# A nanobody against the helical face of a YfcL family protein

A lone tryptophan, the only one in the target sequence, sat in the middle of the helical surface that this nanobody (VHH) was modelled against. The target was a YfcL family protein from Thalassotalea, possibly a single domain of it. Nothing was measured in a lab: every structure and every effect described here was computed.

Target sequence: MVHLSDLYHHFDQLAAQDVISDELFASSYIRGFIALSAGEFGDENQVISTPLIEHVSESMTAARTELSPSDREVVKCYWHQLIEQLAVKG

Starting nanobody: QLQLVESGGGLVQAGGSLRLSCTASGFTSNMGWFRQGPGKEREFVASISINGVSTNYADSVKGRFTISRDNAKNTLYLQMNSLKSEDTAVYYCAADYDPLGEEFTEESDYQYWGKGTRVTVSS

Numbering runs sequentially along each chain, with no antibody scheme. At the start, the binder's CDR3 supplied most of the interface: Y97 through L100, along with E102, Q111 and Y112, spread over the helices around target W79. Binder F27 in CDR1 lay against target I53, E54, S57 and I83, and binder I50 in CDR2 touched target E58. Each mutant was built on the current lead, initially this design, and compared with it.

## CDR2 and the body of CDR3

With I50H/Y97L in place, predicted binding fell sharply. Binder I50 had rested on target E58, and binder Y97 on target H80, I83 and E84. The mutant could not be placed reliably, so there were no new contacts to interpret. Either the more polar side chain at 50 or the missing ring at 97 could have been responsible.

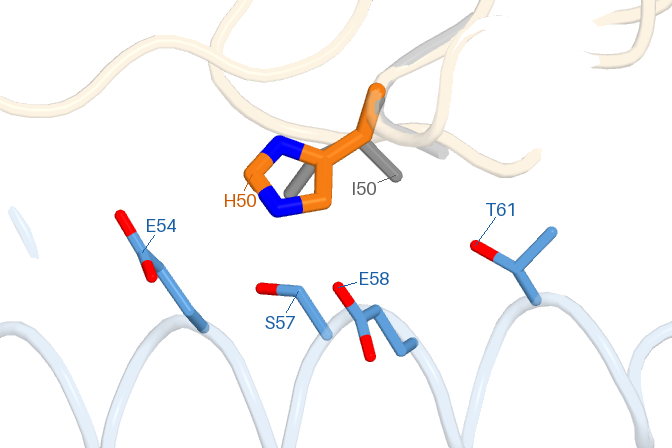
I50H overlaid on the earlier pose near target E54, S57, E58 and T61, with the old side chain gray, the new one orange and target residues blue. Only one of the repeated predictions is pictured each time, with dashes for its possible hydrogen bonds; the text follows the consensus of the predictions, so the two can differ.

Judged against the current lead, the P99V/L100F mutant's modelled hold on the target was looser. Binder P99 had nestled against target S57, M60 and W79, with a backbone hydrogen bond to T61, while binder L100 lay among target M60, R64, R72 and V75. The new pose was uncertain. Proline restrains a loop in a way valine cannot, but this pair did not separate the two mutations.

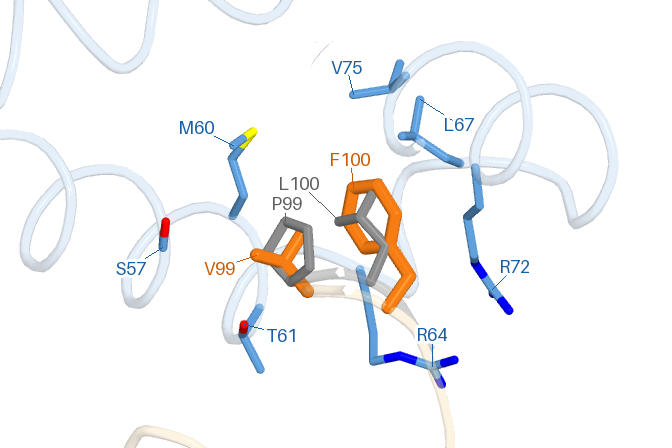
P99V and L100F beside target S57, M60, T61, R64, L67, R72 and V75.

With L100W/E102W, the predicted association deteriorated badly. Binder E102 had formed a salt bridge with target R64, which also bordered the pocket around binder L100. No dependable complex emerged. The tryptophans removed a negative charge and added considerable bulk, plausibly more than this corner could accommodate.

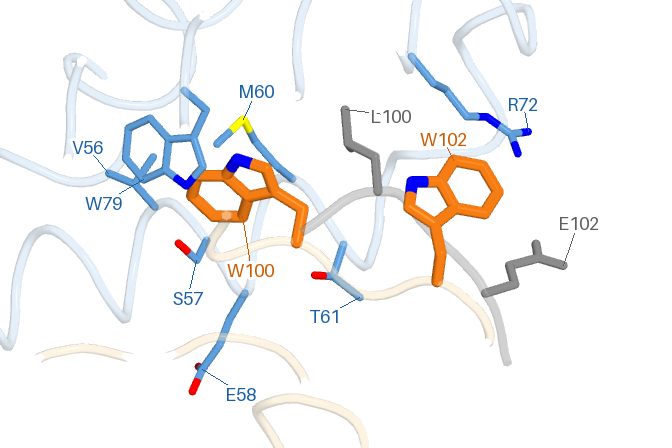
L100W and E102W superimposed on the earlier pose, with target M60, T61, R72 and W79.

I50L/Q111D conferred much better predicted binding than the starting design had, and the mutant became the current lead. Binder L50 kept the contact with target E58 and also reached E54, perhaps because leucine branches farther from the backbone. Binder D111 lay against target H80, as the glutamine had. An acid can pair well with histidine, so either mutation, or both, may have contributed.

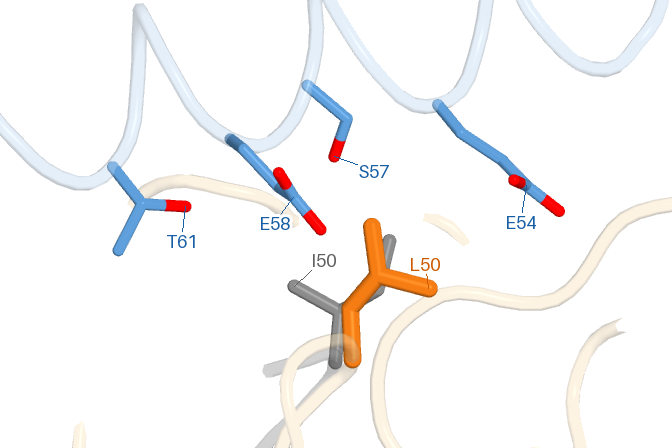
I50L next to target E54, S57, E58 and T61.

## The CDR3 proline and the base of the loop

With P99G/Y112D in place, computed binding dropped steeply. Binder Y112 had leaned on target H80 and hydrogen bonded to both H80 and E84, while the proline sat against target W79. The mutant's position was unresolved. Glycine probably loosened the loop, and aspartate may have put a repelling charge near target E84.

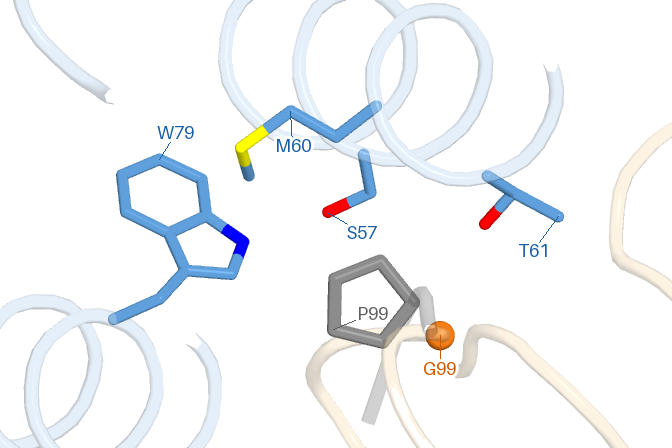
P99G facing target S57, M60, T61 and W79.

The G26S/Y112M mutant's predicted grip was far looser than the current lead's. Binder position 26 only grazed the target's C-terminal tail, at V88, K89 and G90 before and at A87 afterward. Binder M112 made no consistent contact, giving up the tyrosine's interactions with target H80 and E84. Losing the ring and hydroxyl seemed the likelier cause, although G26S was not tested separately.

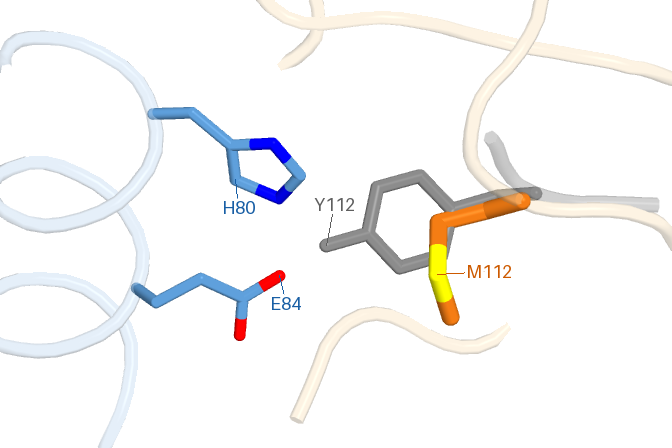
Y112M alongside target H80 and E84.

With D98Y/P99L, the modelled association became much worse. Binder D98 had packed against target K76 and formed a salt bridge with it, which neutral tyrosine could not reproduce. Leucine also removed the proline ring beside target M60 and W79. Both explanations remained inferences, since the mutant had no trustworthy pose.

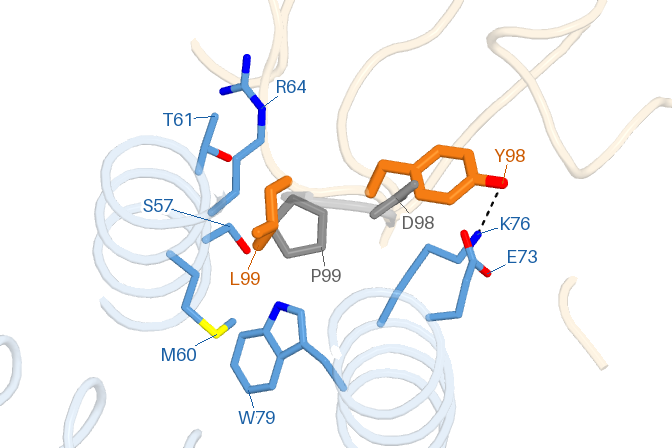
D98Y and P99L near target M60, T61, K76 and W79.

## CDR3 on either side of the target's tryptophan

Relative to the current lead, Y97H/L100F conferred improved predicted binding, and both mutations were carried forward with L50 and D111. Binder H97 kept the backbone hydrogen bond to target W79 that Y97 made in the previous lead, and still touched H80 and I83. It lost contact with target E84 but gained a hydrogen bond to H80.

Binder F100 retained the leucine's contacts with target M60, R64, R72 and V75 and extended to L67 and K76. A phenyl ring plausibly filled more of this pocket, lined by nonpolar side chains and the aliphatic stems of basic ones. Elsewhere, binder P99 lost its contact with target S57, and binder Y112 its hydrogen bond to target H80. The gain belonged to the pair, but it suggested that valine had been the trouble in P99V/L100F.

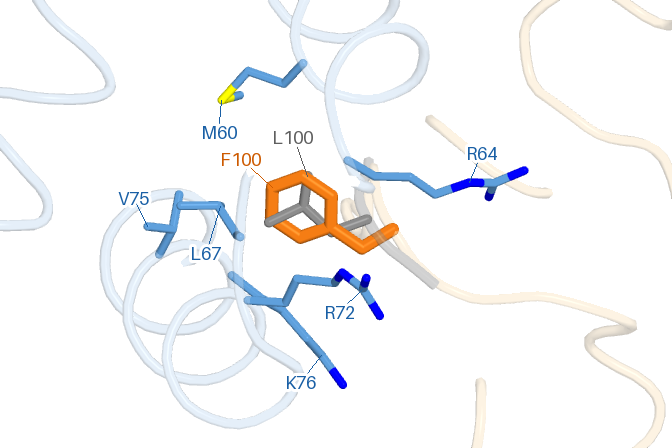
L100F among target M60, R64, L67, R72, V75 and K76.

With F100Q/D111W in place, predicted binding fell a long way, and the binder found no well-defined position. Glutamine offered a polar amide to the pocket that had held the phenyl ring, while tryptophan replaced a small acid beside target H80. Poorer nonpolar packing and crowding were both reasonable suspects.

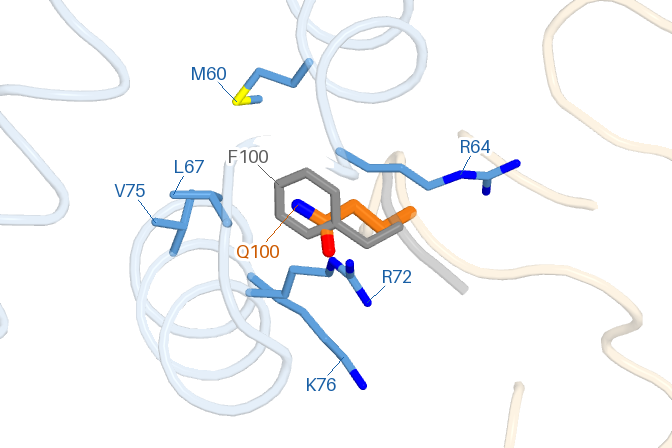
F100Q laid onto the earlier pose, surrounded by target M60, R64, L67, R72, V75 and K76.

Against the current lead, the D98P/Y112G mutant's computed hold was much weaker. The mutations removed the acid that paired with target K76 and the tyrosine that spanned target H80 and E84. No reliable geometry remained to inspect. Proline and glycine both have unusual backbone preferences, so the loop may also have changed shape.

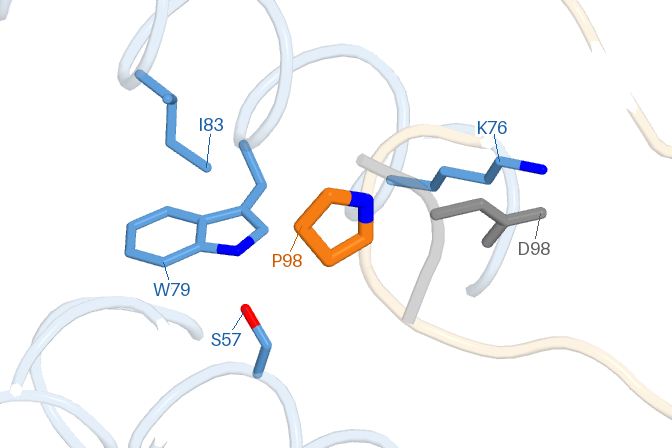
D98P with target S57, K76, W79 and I83.

With H97G/D98W, the association was predicted to deteriorate severely. Glycine had no side chain to lay against target H80 and I83, and tryptophan had no charge to offer target K76. The mutant's placement was doubtful, but stripping adjacent anchors from the loop would account for the result.

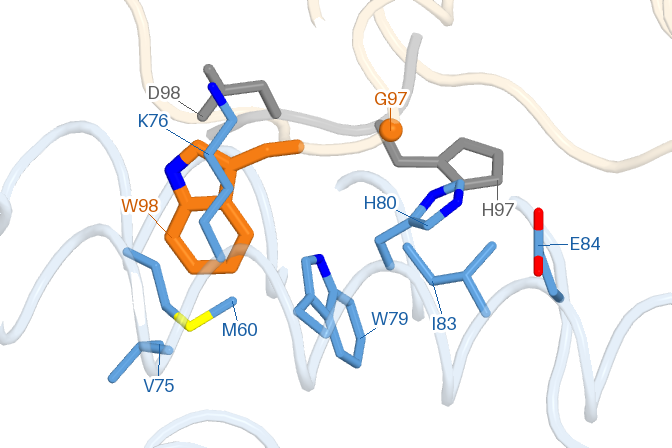
H97G and D98W beside target K76, W79, H80, I83 and E84.

## The acidic edge and binder position 97

L50K/H97Q conferred greatly diminished binding in the prediction, with no credible docking arrangement. Lysine might look like a natural partner for target E54 and E58, but binder L50 had been packing against them, presumably on their nonpolar portions. Glutamine at 97 could still hydrogen bond in principle, yet lacked the flat ring that had met target H80 and I83. The blame could not be divided.

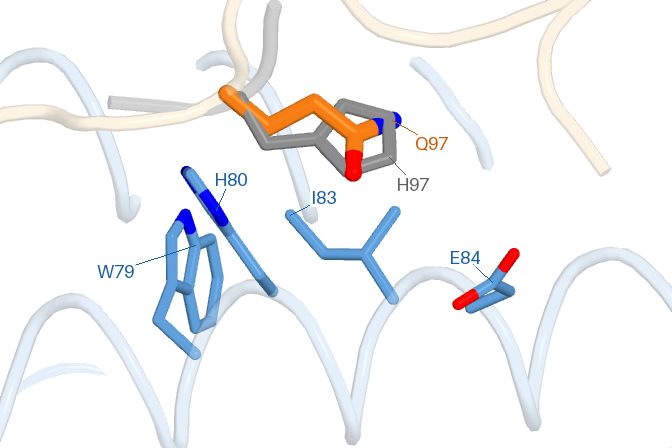
H97Q near target W79, H80, I83 and E84.

With N51R/H97N in place, expected binding fell heavily. Binder N51 had touched target E58 and hydrogen bonded to it, and arginine may have been too long for that spot despite its complementary charge. Asparagine at 97 also gave up the ring beside target H80. The modelled complex was too uncertain to confirm either idea.

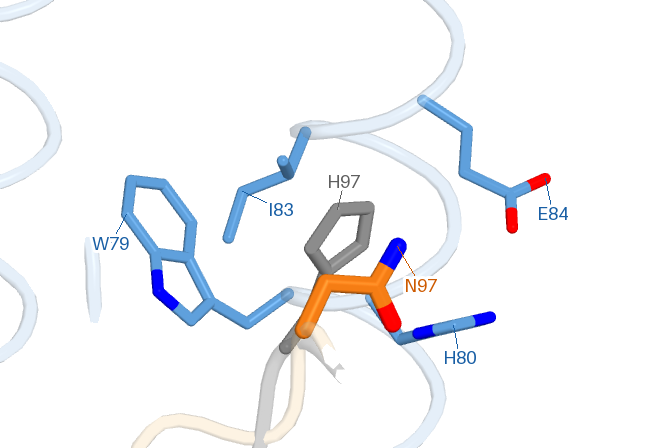
H97N opposite target W79, H80, I83 and E84.

## The pocket around target M60 and its neighbors

Judged against the current lead, the F100Y/D111T mutant's predicted hold was neither firmer nor looser, so the lead was kept. Binder Y100 stayed against target M60, R64, R72 and V75, lost L67 and K76, and added a backbone hydrogen bond with R64. Binder T111 only brushed target H80. Meanwhile binder F27 picked up target W79, and binder H97 stopped packing against target H80. The gains and losses apparently balanced.

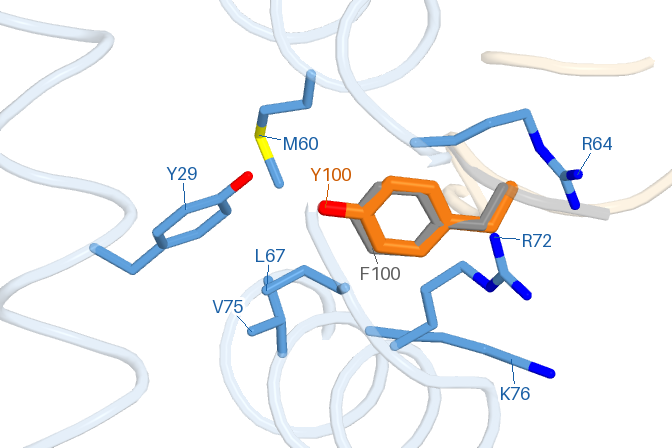
F100Y among target Y29, M60, R64, L67, R72, V75 and K76.

With P99D/Y112H, the computed association worsened greatly, leaving no convincing pose. Aspartate brought a charge to the position that had rested on target M60 and W79, where burying it would probably be costly. Histidine kept a ring at 112, but may have been too short to reach target E84 as the tyrosine hydroxyl could.

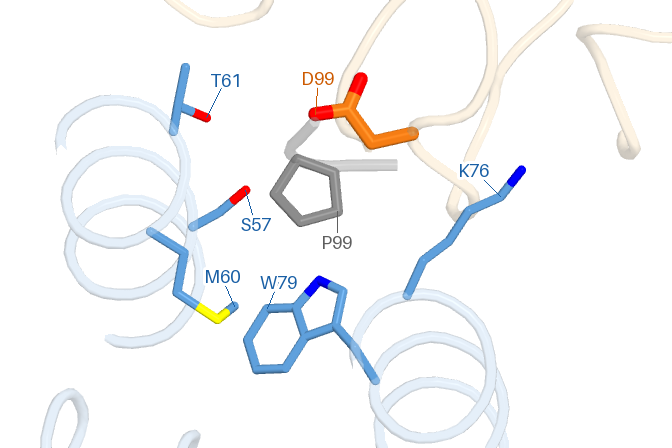
P99D overlaid on the earlier pose beside target S57, M60, T61, K76 and W79.

Compared with the current lead, P99L/F100I conferred far poorer modelled binding. The old residues had together covered the surface from target W79 across M60 to L67, and the new ones could not be located with confidence. Both replacements were hydrophobic, which suggested that this stretch depended on shape or backbone restraint as well as nonpolar character.

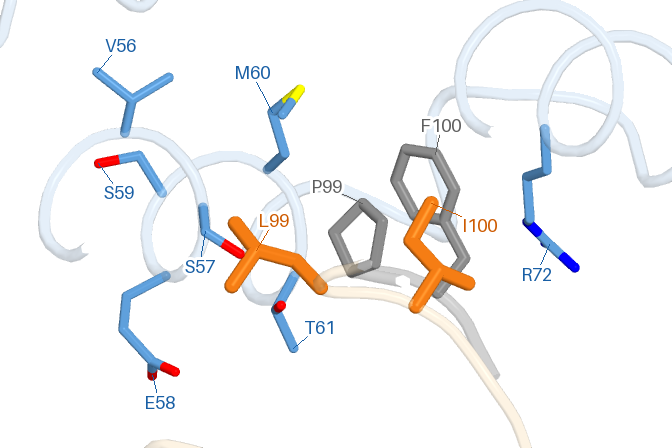
P99L and F100I superimposed on the earlier pose, with target S57, M60, T61 and R72.

With L50D/F100M in place, predicted binding plunged, and the binder's orientation was left unclear. Aspartate at 50 would have faced the like charges of target E54 and E58. Methionine at 100 was still nonpolar, but its flexible chain may have filled the pocket less well than a ring.

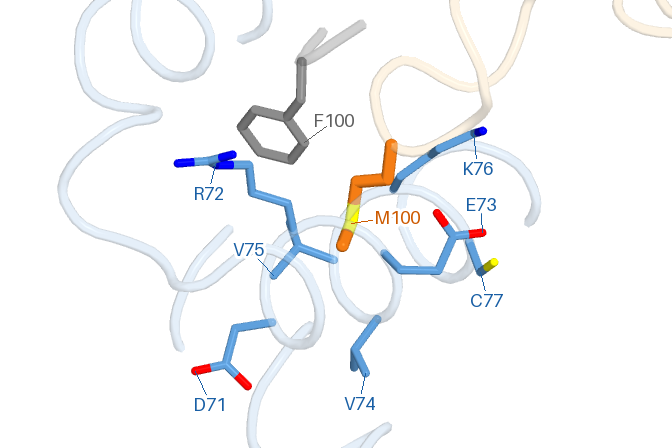
F100M mapped onto the earlier pose along target R72, E73, V75 and K76.

The D98L/F100I mutant's modelled hold was much looser than the current lead's. Leucine roughly matched the aspartate's shape but could not form the salt bridge to target K76, and isoleucine had less reach than the phenylalanine that had touched target L67. Without a reliable structure, neither loss could be singled out.

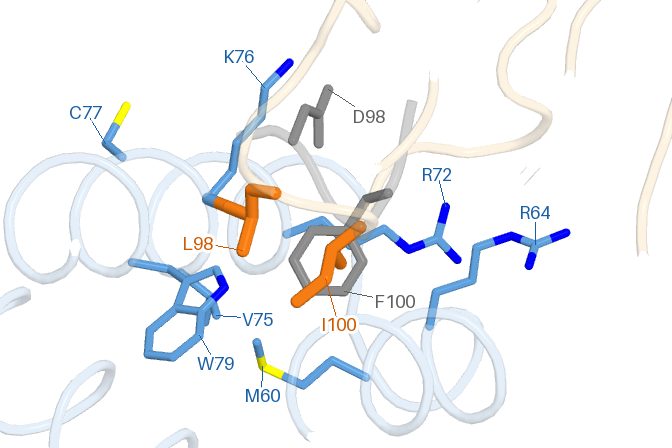
D98L and F100I near target M60, R64, R72, V75, K76 and W79.

## What this target wants from a binder

The best design overall carried I50L/Y97H/L100F/Q111D. Its predicted binding was far better than the start's, and its interface was modelled with confidence.

Final nanobody: QLQLVESGGGLVQAGGSLRLSCTASGFTSNMGWFRQGPGKEREFVASISLNGVSTNYADSVKGRFTISRDNAKNTLYLQMNSLKSEDTAVYYCAADHDPFGEEFTEESDYDYWGKGTRVTVSS

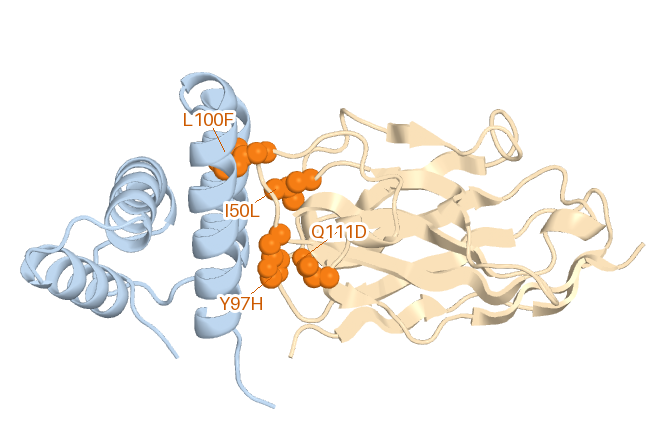
The whole final complex, with the target pale blue, the binder pale orange and the side chains that differ from the start as orange spheres.

The predictions favored a closely fitted CDR3 run at binder positions 97 to 100. That meant a ring capable of hydrogen bonding at 97 against target H80 and I83, an aspartate at 98 for target K76, and a proline at 99 over target M60 and W79. At 100 they favored phenylalanine in the pocket formed by target M60, R64, L67, R72, V75 and K76, with tyrosine comparable in the one pairing tried.

Around that core, the favored design used binder F27 against target I53, E54, S57 and I83, a leucine at 50 along target E54 and E58, and a small amide at 51 to hydrogen bond with E58. A tyrosine at binder 112 spanned target H80 and E84. Aspartate was retained at 111, although the threonine mutant suggested some latitude there.

The predictions went against every mutant that replaced binder D98, P99 or Y112. They also disfavored those with histidine or a charged residue at 50, arginine at 51, a residue without a ring at 97, or tryptophan, glutamine, isoleucine or methionine at 100. Because mutations always came in pairs, these preferences remained inferences. Taken together, they favored fitted rings, a restrained loop and well-placed polar contacts over sheer bulk or extra positive charge at the acidic edge.